The site considered here, on a Sel1 repeat family protein from Hyphomicrobiales, poses a problem of mixed chemistry. Its helices expose methionine, leucine and aromatic side chains, while glutamates and arginines lie close by on the same helices and in adjoining loops. A binder, in this case a 120-residue nanobody, has to cover the greasy surface without stranding the polar groups around it. All structures here are predictions, and each effect on binding is computed from the modelled interface rather than measured.

The target sequence is: MIRSATLPRPAVEKGTSAEMLFHLGMMYRLGREVERNYVTAHKWFNIAALKGSHEARRCRCEISREMTAPEIAEAQRQARDWISLH

The starting nanobody is: QVQLQESGGGSVQAGGSLRLSCVASGSISDILKTDWYRQAPGKQRELVAGIFIDGSTNYGDFVKGRFTISRDNAKNTVYLQMDSLKPEDTAVYYCAARVAVSPRGTEKYWGHGTQVTVSS

Backbone model:
Amino acid sequence: MIRSATLPRPAVEKGTSAEMLFHLGMMYRLGREVERNYVTAHKWFNIAALKGSHEARRCRCEISREMTAPEIAEAQRQARDWISLH
Amino acid sequence: QVQLQESGGGSVQAGGSLRLSCVASGSISDILKTDWYRQAPGKQRELVAGIFIDGSTNYGDFVKGRFTISRDNAKNTVYLQMDSLKPEDTAVYYCAARVAVSPRGTEKYWGHGTQVTVSS
Repeated sequence: MIRSATLPRPAVEKGTSAEMLFHLGMMYRLGREVERNYVTAHKWFNIAALKGSHEARRCRCEISREMTAPEIAEAQRQARDWISLH
Repeated sequence: QVQLQESGGGSVQAGGSLRLSCVASGSISDILKTDWYRQAPGKQRELVAGIFIDGSTNYGDFVKGRFTISRDNAKNTVYLQMDSLKPEDTAVYYCAARVAVSPRGTEKYWGHGTQVTVSS
């Protein structure tokens, strides 16, 4: 949150493919070179799914089974915020 | 395939600054995260800083605000600004990139490294 608000405009642009956003979600789901974070993973799967990724839709469902309702709501809020800015 | 070339290493006195550059070429649109790692003689390679495709960043605990990672997309270059350098920062610094190579697969690519030496 703070990093996206205090940094130069994010490198993720409007044209970034659903596939790349799906991969970003998987990095957070698996903790690959980043601390595992299901809220952030769910956020990116939401955005990737909206852009057409079937894999992101499936992975969103999978990790939702391991998340609390407040966590899912926060991920959805973060996805909406990102979309409104991009 | 991604190729990474580091530059900007050298010798500096304690308290000084250096800026490292990592120029990427090849399938650069497939890079998910670019990192700086370092390895001192006899030590394990450790994360210094990373910058994700979305612009978010993370840092090793030892950095304590002294280093800043940034990216210039026009030049396909990731920078590490190192301030307040200490002798214990002496190491070979490596650029690394995590790259999407298939619908579900990624691979990690490494540069050759650049030496940083900090004298007291």

Residues are numbered sequentially along each chain, not by an antibody convention. In the starting model, L32 of the nanobody's CDR1 rests on target M20, H23 and M27, and CDR2 covers target L24, Y28, V34 and W44. CDR3 hydrogen-bonds to target H23 and forms salt bridges from R98 and K108 to target E33. Each step makes one or more swaps in the baseline, the best design so far, and is compared with it.

The first step, R104Y in CDR3, has a neutral predicted effect. The arginine lies against target F22 and E55, whereas the tyrosine keeps only the contact with E55. Losing a positive charge beside this glutamate appears to cost little, perhaps because the arginine forms no salt bridge there. The baseline is unchanged.

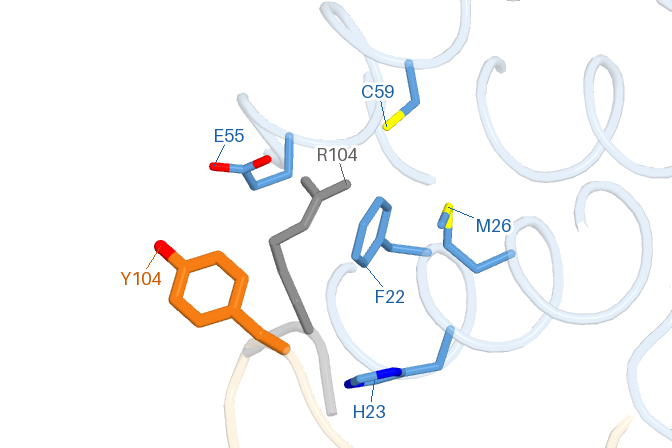
R104Y near target F22, H23 and E55, with the old side chain in gray, the new one in orange and target residues in blue. Each close-up shows one of several predicted models, with close polar atoms joined by dashes; the discussion ignores those that don't recur across predictions.

At the neighbouring CDR3 position, P103I is predicted to stabilize the complex. Proline contributes a backbone hydrogen bond to target H23. Isoleucine preserves that bond and also leans on target E55. A glutamate has nonpolar methylene groups behind its charged tip, and the branched side chain may benefit from covering them. The swap enters the baseline.

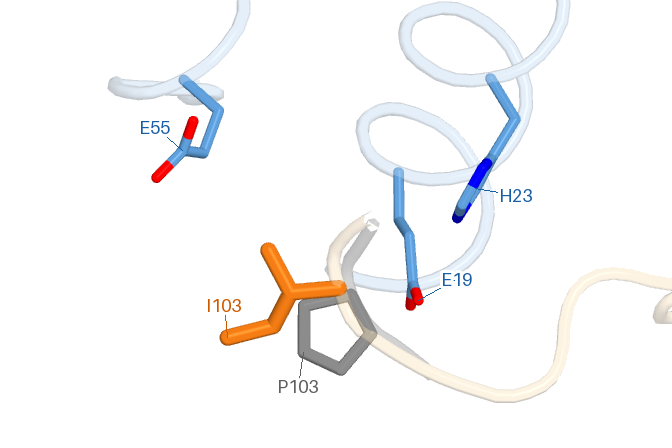
P103I beside target E19, H23 and E55.

For S56L in CDR2, the predicted effect is strongly negative. The serine only grazes target Y28, and with leucine in its place the nanobody can no longer be positioned reliably on the target. There are thus no new contacts to interpret, although the edge of Y28 may simply lack room for a larger, nonpolar group. Serine stays.

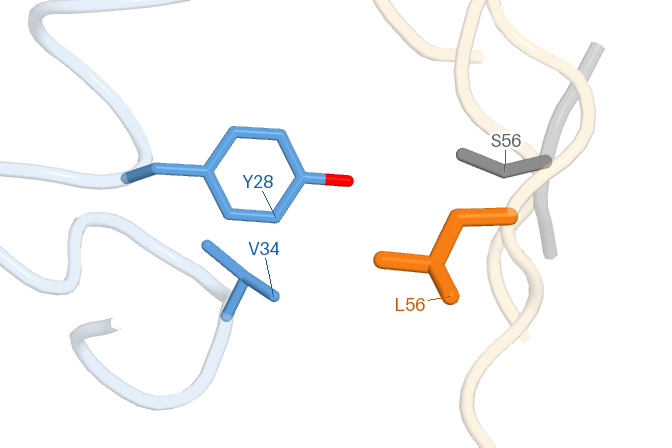
S56L with target Y28 and V34.

F52L, also in CDR2, has a positive predicted effect. Phenylalanine and leucine both sit against target L24, M27, Y28 and V34, so the differences lie elsewhere. Binder D54 gains packing and a hydrogen bond with target Y28, and binder K33 now lies along target E33. Meanwhile binder I53 and A100 leave target M20, and binder R98 stops packing against target R32. The smaller side chain plausibly lets CDR2 settle differently on this hydrophobic patch. Leucine is carried forward.

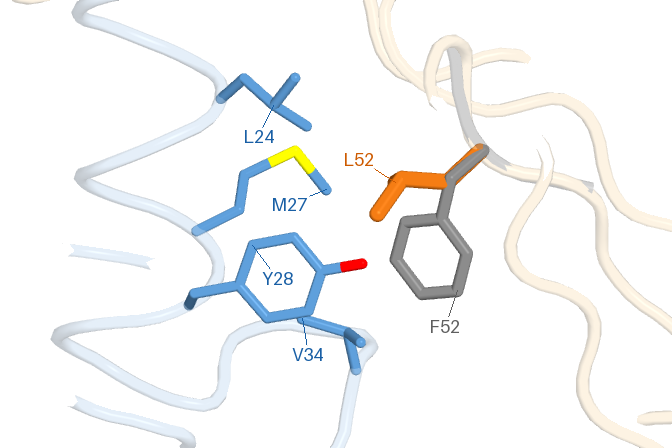
F52L among target L24, M27, Y28 and V34, with the old binder superimposed on the new pose.

The next step combines D30R in CDR1 with R104Y, and the pair is predicted to stabilize the complex. Binder D30 hardly reaches target M20, whereas arginine lies across it and forms a salt bridge with target E19. At position 104, an arginine that by now only brushes target H23 gives way to a tyrosine resting on target F22 and E55. Binder I103 also gains contact with E19. Replacing an acid with a base near E19 is an appealing explanation, but R104Y was tested alone only on an earlier baseline, so the credit cannot be divided. Both swaps are kept.

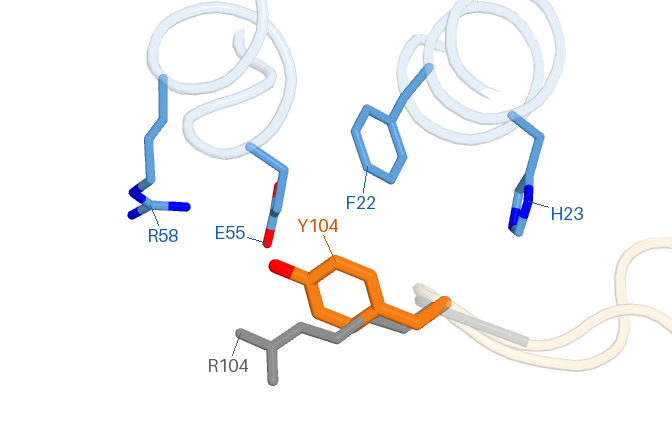
R104Y, one of the two swaps in this step, with target F22, H23, E55 and R58.

T106I in CDR3 is predicted to destabilize the complex. Isoleucine packs against target H23, which the threonine scarcely meets. However, binder K108 loses its salt bridge to target E33, while binder K33 acquires one. The added nonpolar contact may come at the price of a less favorable arrangement around E33, though the contacts do not settle the matter. Threonine is retained.

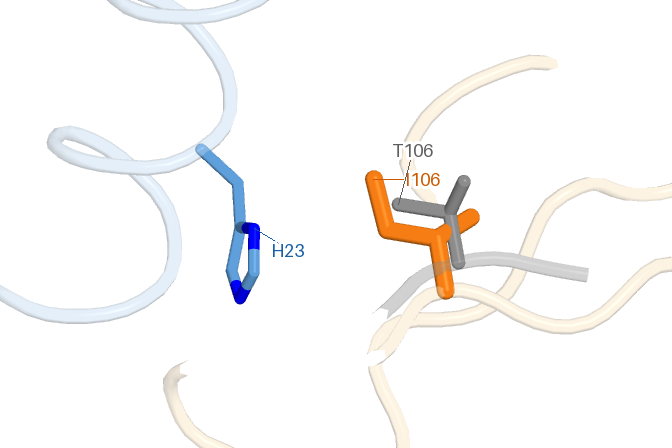
T106I next to target H23.

Returning to CDR2, L52Y has a large negative predicted effect. Tyrosine keeps the contacts with target M27 and V34 and hydrogen-bonds to the backbone of target E33 and V34, but it gives up L24 and Y28. Binder D54 also stops packing on Y28, and it replaces binder I53 against target V12. The bulky ring and its hydroxyl seem to shift the loop, and the new hydrogen bonds do not compensate. The baseline keeps leucine.

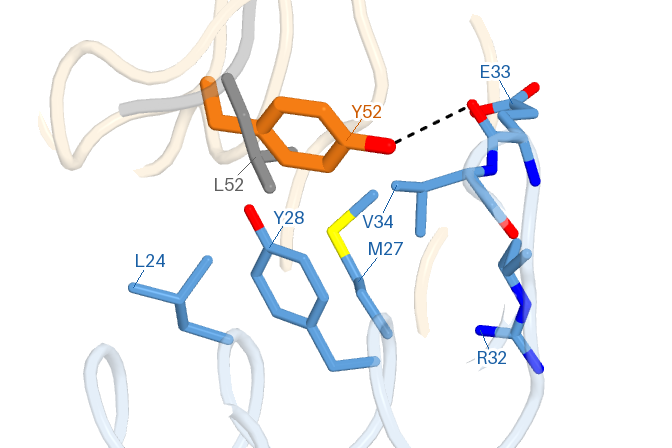
L52Y with target L24, M27, Y28, R32, E33 and V34.

The predicted effect of D35Y in CDR1 is negative. Locally the swap looks attractive, since an aspartate close to the like-charged target E33 becomes a tyrosine that packs on it and hydrogen-bonds to it. Further away, binder N73 gains a hydrogen bond to target E13, but binder K33 loses its packing on E33, and binder I53 loses both its packing and its backbone hydrogen bond with target V12. Relieving a local repulsion apparently does not repay these disturbances, and the swap is dropped.

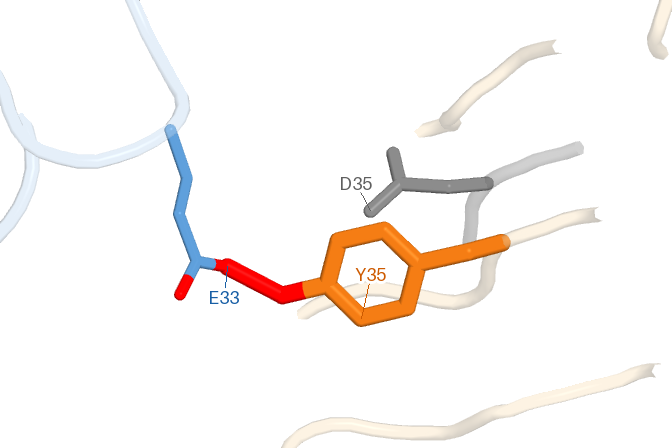
D35Y facing target E33.

S102G in CDR3 is predicted to leave stability essentially unchanged. This position hydrogen-bonds to target H23 through its backbone, which glycine can do as well as serine. Binder A100 gains contact with target M20 and binder T106 a hydrogen bond to target R32, while binder I103 loses its packing on target E19. The serine side chain seems dispensable, but with no net gain the baseline stands.

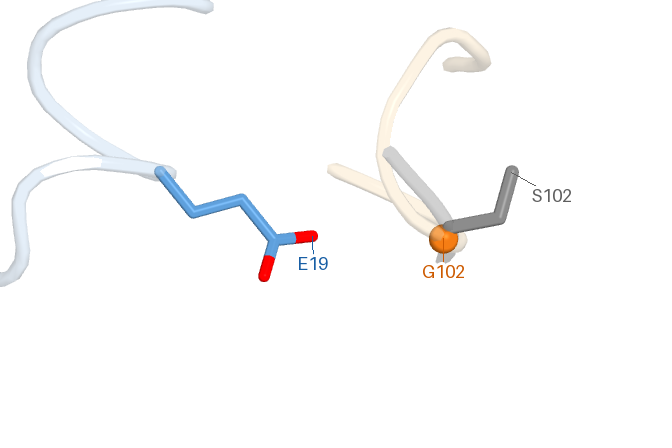
S102G near target E19.

Together, R30F in CDR1 and D54N in CDR2 are predicted to destabilize the complex severely. Phenylalanine still covers target M20 but cannot form the salt bridge to E19. Asparagine remains against target L24 and W44, yet loses the aspartate's packing on Y28 and its hydrogen bonds to Y28 and W44. A carboxylate is well suited to accept from the tyrosine hydroxyl and the tryptophan NH, and an amide may be a poorer partner. The backbone bond from binder I53 to target V12 also disappears. Either swap could be responsible, and neither is kept.

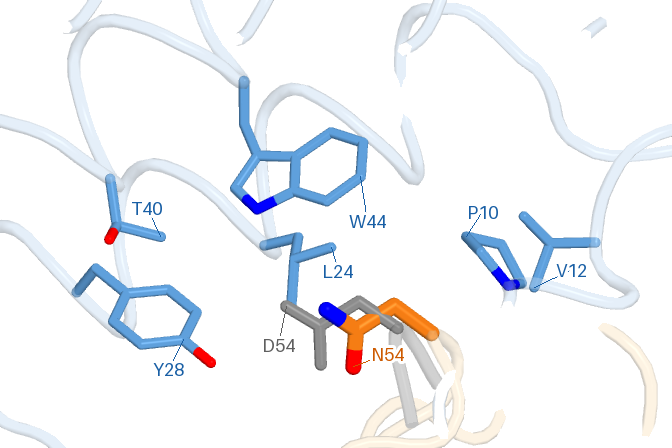
D54N, one of the two swaps in this step, with target P10, V12, L24, Y28, T40 and W44.

R30P, made alone, has a strongly negative predicted effect. Proline maintains contact with target M20, but the salt bridge to target E19 is gone, as is the backbone bond between binder I53 and target V12. Covering M20 therefore seems insufficient at this position. The result is consistent with an important role for the charge pair, although proline may also distort CDR1. Arginine remains.

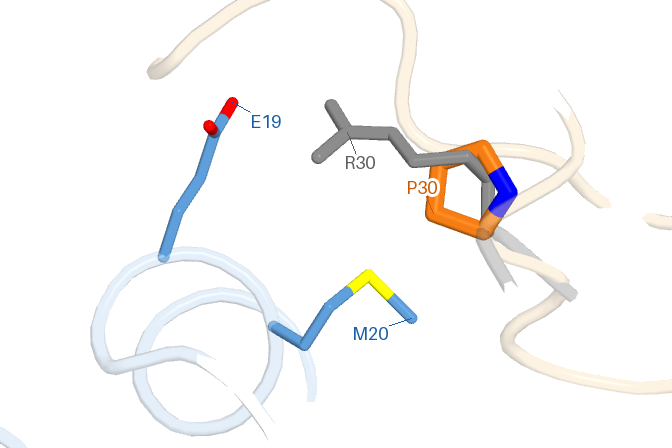
R30P beside target E19 and M20.

With I103V in CDR3, the predicted effect is negligible. Valine preserves the backbone hydrogen bonds to target E19 and H23 and the packing on target E55, losing only the packing on E19. A shorter branched side chain thus appears adequate, though isoleucine stays in the baseline.

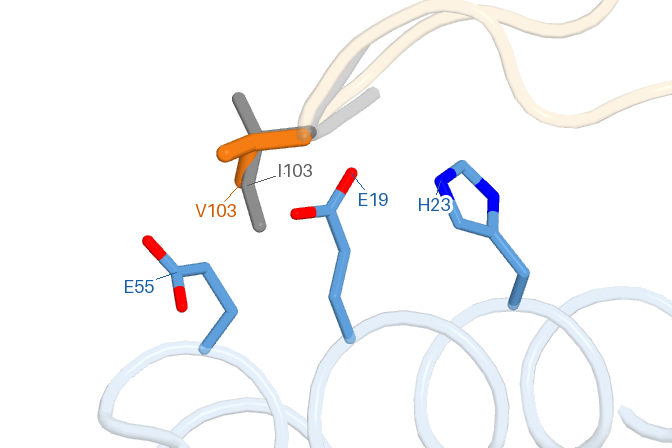
I103V with target E19, H23 and E55.

L52M in CDR2 is predicted neither to stabilize nor to destabilize the complex appreciably. Methionine contacts target M27, Y28 and V34 but not L24, and binder R98 gains contact with M27. Taken with the phenylalanine and tyrosine results, this suggests that the patch prefers a nonpolar, non-aromatic side chain, and that touching L24 from here is not essential. Leucine is retained.

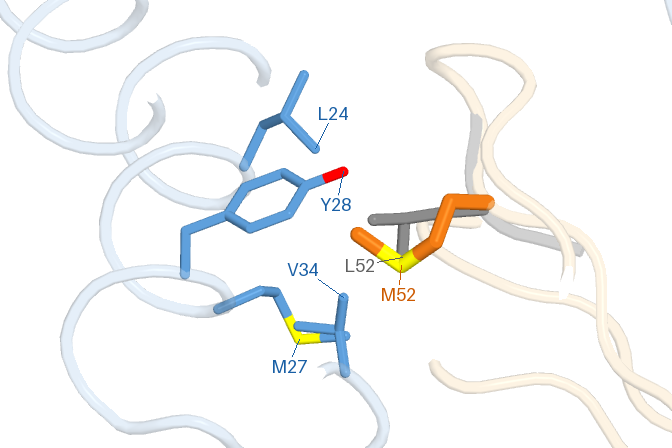
L52M among target L24, M27, Y28 and V34.

For Y104W in CDR3, the predicted effect is neutral. Tryptophan rests on target F22 and E55 just as tyrosine does. The position appears to have room for the larger ring but offers it no new partner, and the baseline keeps tyrosine.

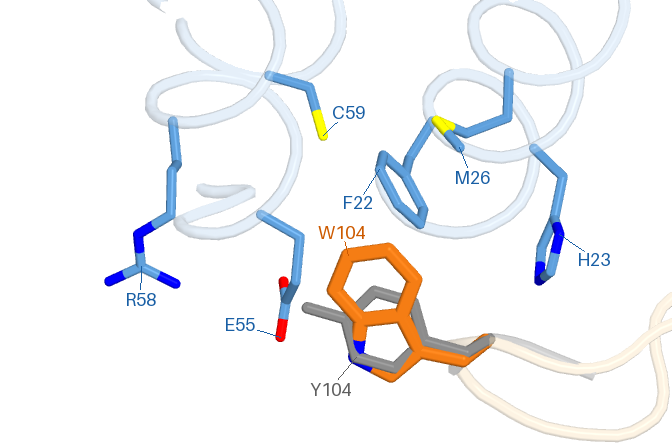
Y104W with target F22, H23, M26, E55, R58 and C59.

Pairing D35R in CDR1 with I103K in CDR3 is predicted to destabilize the complex greatly. Each new side chain finds a salt bridge: the arginine with target E33, in place of a like-charge approach, and the lysine with target E55. The lysine keeps the backbone bonds of isoleucine but loses its packing on target E19. Elsewhere, binder I53 loses its packing and backbone bond with target V12, and binder D54 loses its hydrogen bond to target W44. The loss at V12 echoes D35Y and hints that bulk at position 35 unsettles CDR2, but the two swaps are not separated. Both are discarded.

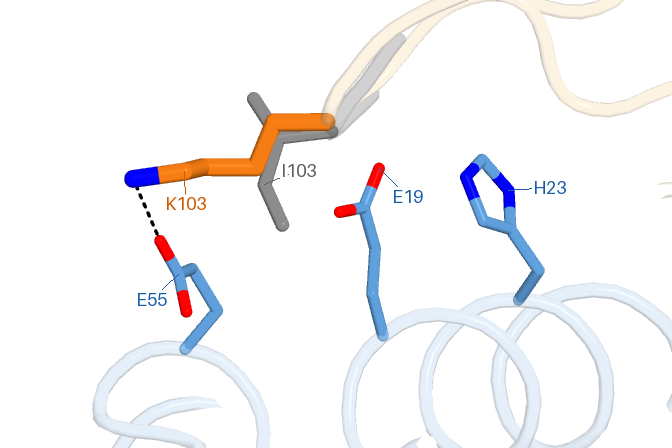
I103K, one of the two swaps in this step, with target E19, H23 and E55.

K108R in CDR3 makes little difference to predicted stability. Lysine and arginine each form a salt bridge with target E33, so either source of positive charge appears to serve. Lysine stays.

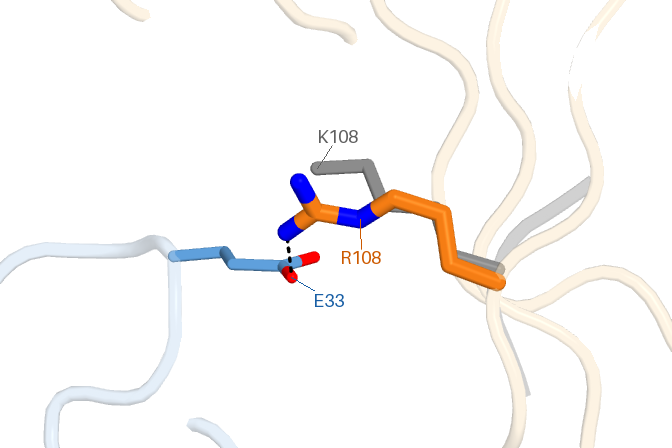
K108R opposite target E33.

The combination of L32R in CDR1 and T57S in CDR2 has a strongly negative predicted effect. Binder L32 sits on target M20, H23 and M27, whereas binder T57 has no consistent contact with the target. After the swaps, no dependable bound arrangement emerges. Forcing a charge onto that largely nonpolar surface is the likelier cause, although T57S is not tested alone. The baseline is unchanged.

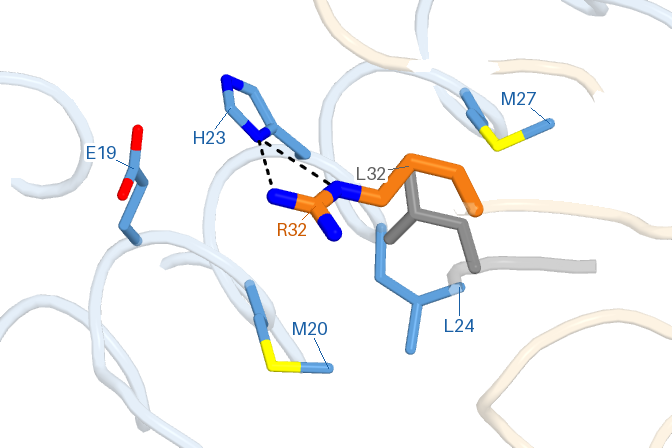
L32R, one of the two swaps in this step, with target E19, M20, H23, L24 and M27.

The best design overall carries D30R, F52L, P103I and R104Y. Its interface is modelled with confidence, and it is predicted to form a far more stable complex than the starting nanobody.

Its sequence is: QVQLQESGGGSVQAGGSLRLSCVASGSISRILKTDWYRQAPGKQRELVAGILIDGSTNYGDFVKGRFTISRDNAKNTVYLQMDSLKPEDTAVYYCAARVAVSIYGTEKYWGHGTQVTVSS

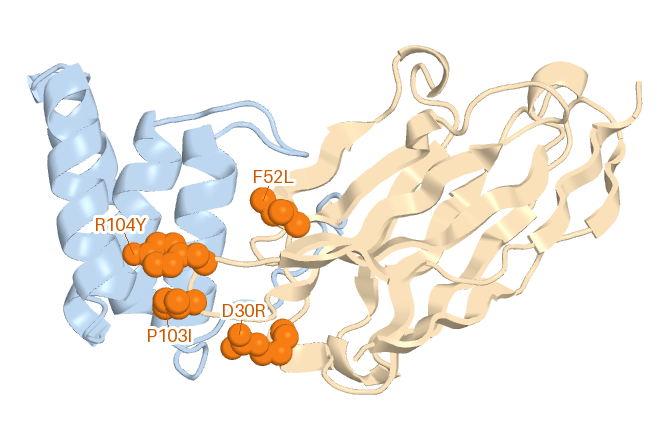
The whole final complex, with the target in pale blue, the binder in pale orange and the side chains that differ from the start as orange spheres.

For this target, the predictions favor an aliphatic core surrounded by well-placed polar partners. The core is leucine at binder position 32, on target M20, H23 and M27, and leucine or methionine at 52, on target M27, Y28 and V34. Around it, the favored design has arginine at 30 paired with target E19, aspartate at 54 bonded to target Y28 and W44, and R98 with either lysine or arginine at 108 facing target E33. In CDR3, the backbone at 102 and 103 holds target H23, isoleucine or valine suits 103 against target E55, and tyrosine or tryptophan serves at 104 against target F22.

The predictions disfavor aromatic rings at binder position 52, proline at 30, larger side chains of the kinds tried at 35, 56 and 106, and probably a charge at 32. They also favor leaving binder I53 seated on target V12, since its packing or backbone bond there is lost in several of the destabilized models. A new hydrogen bond or salt bridge at the swapped position is no guarantee of a predicted gain when such contacts give way elsewhere.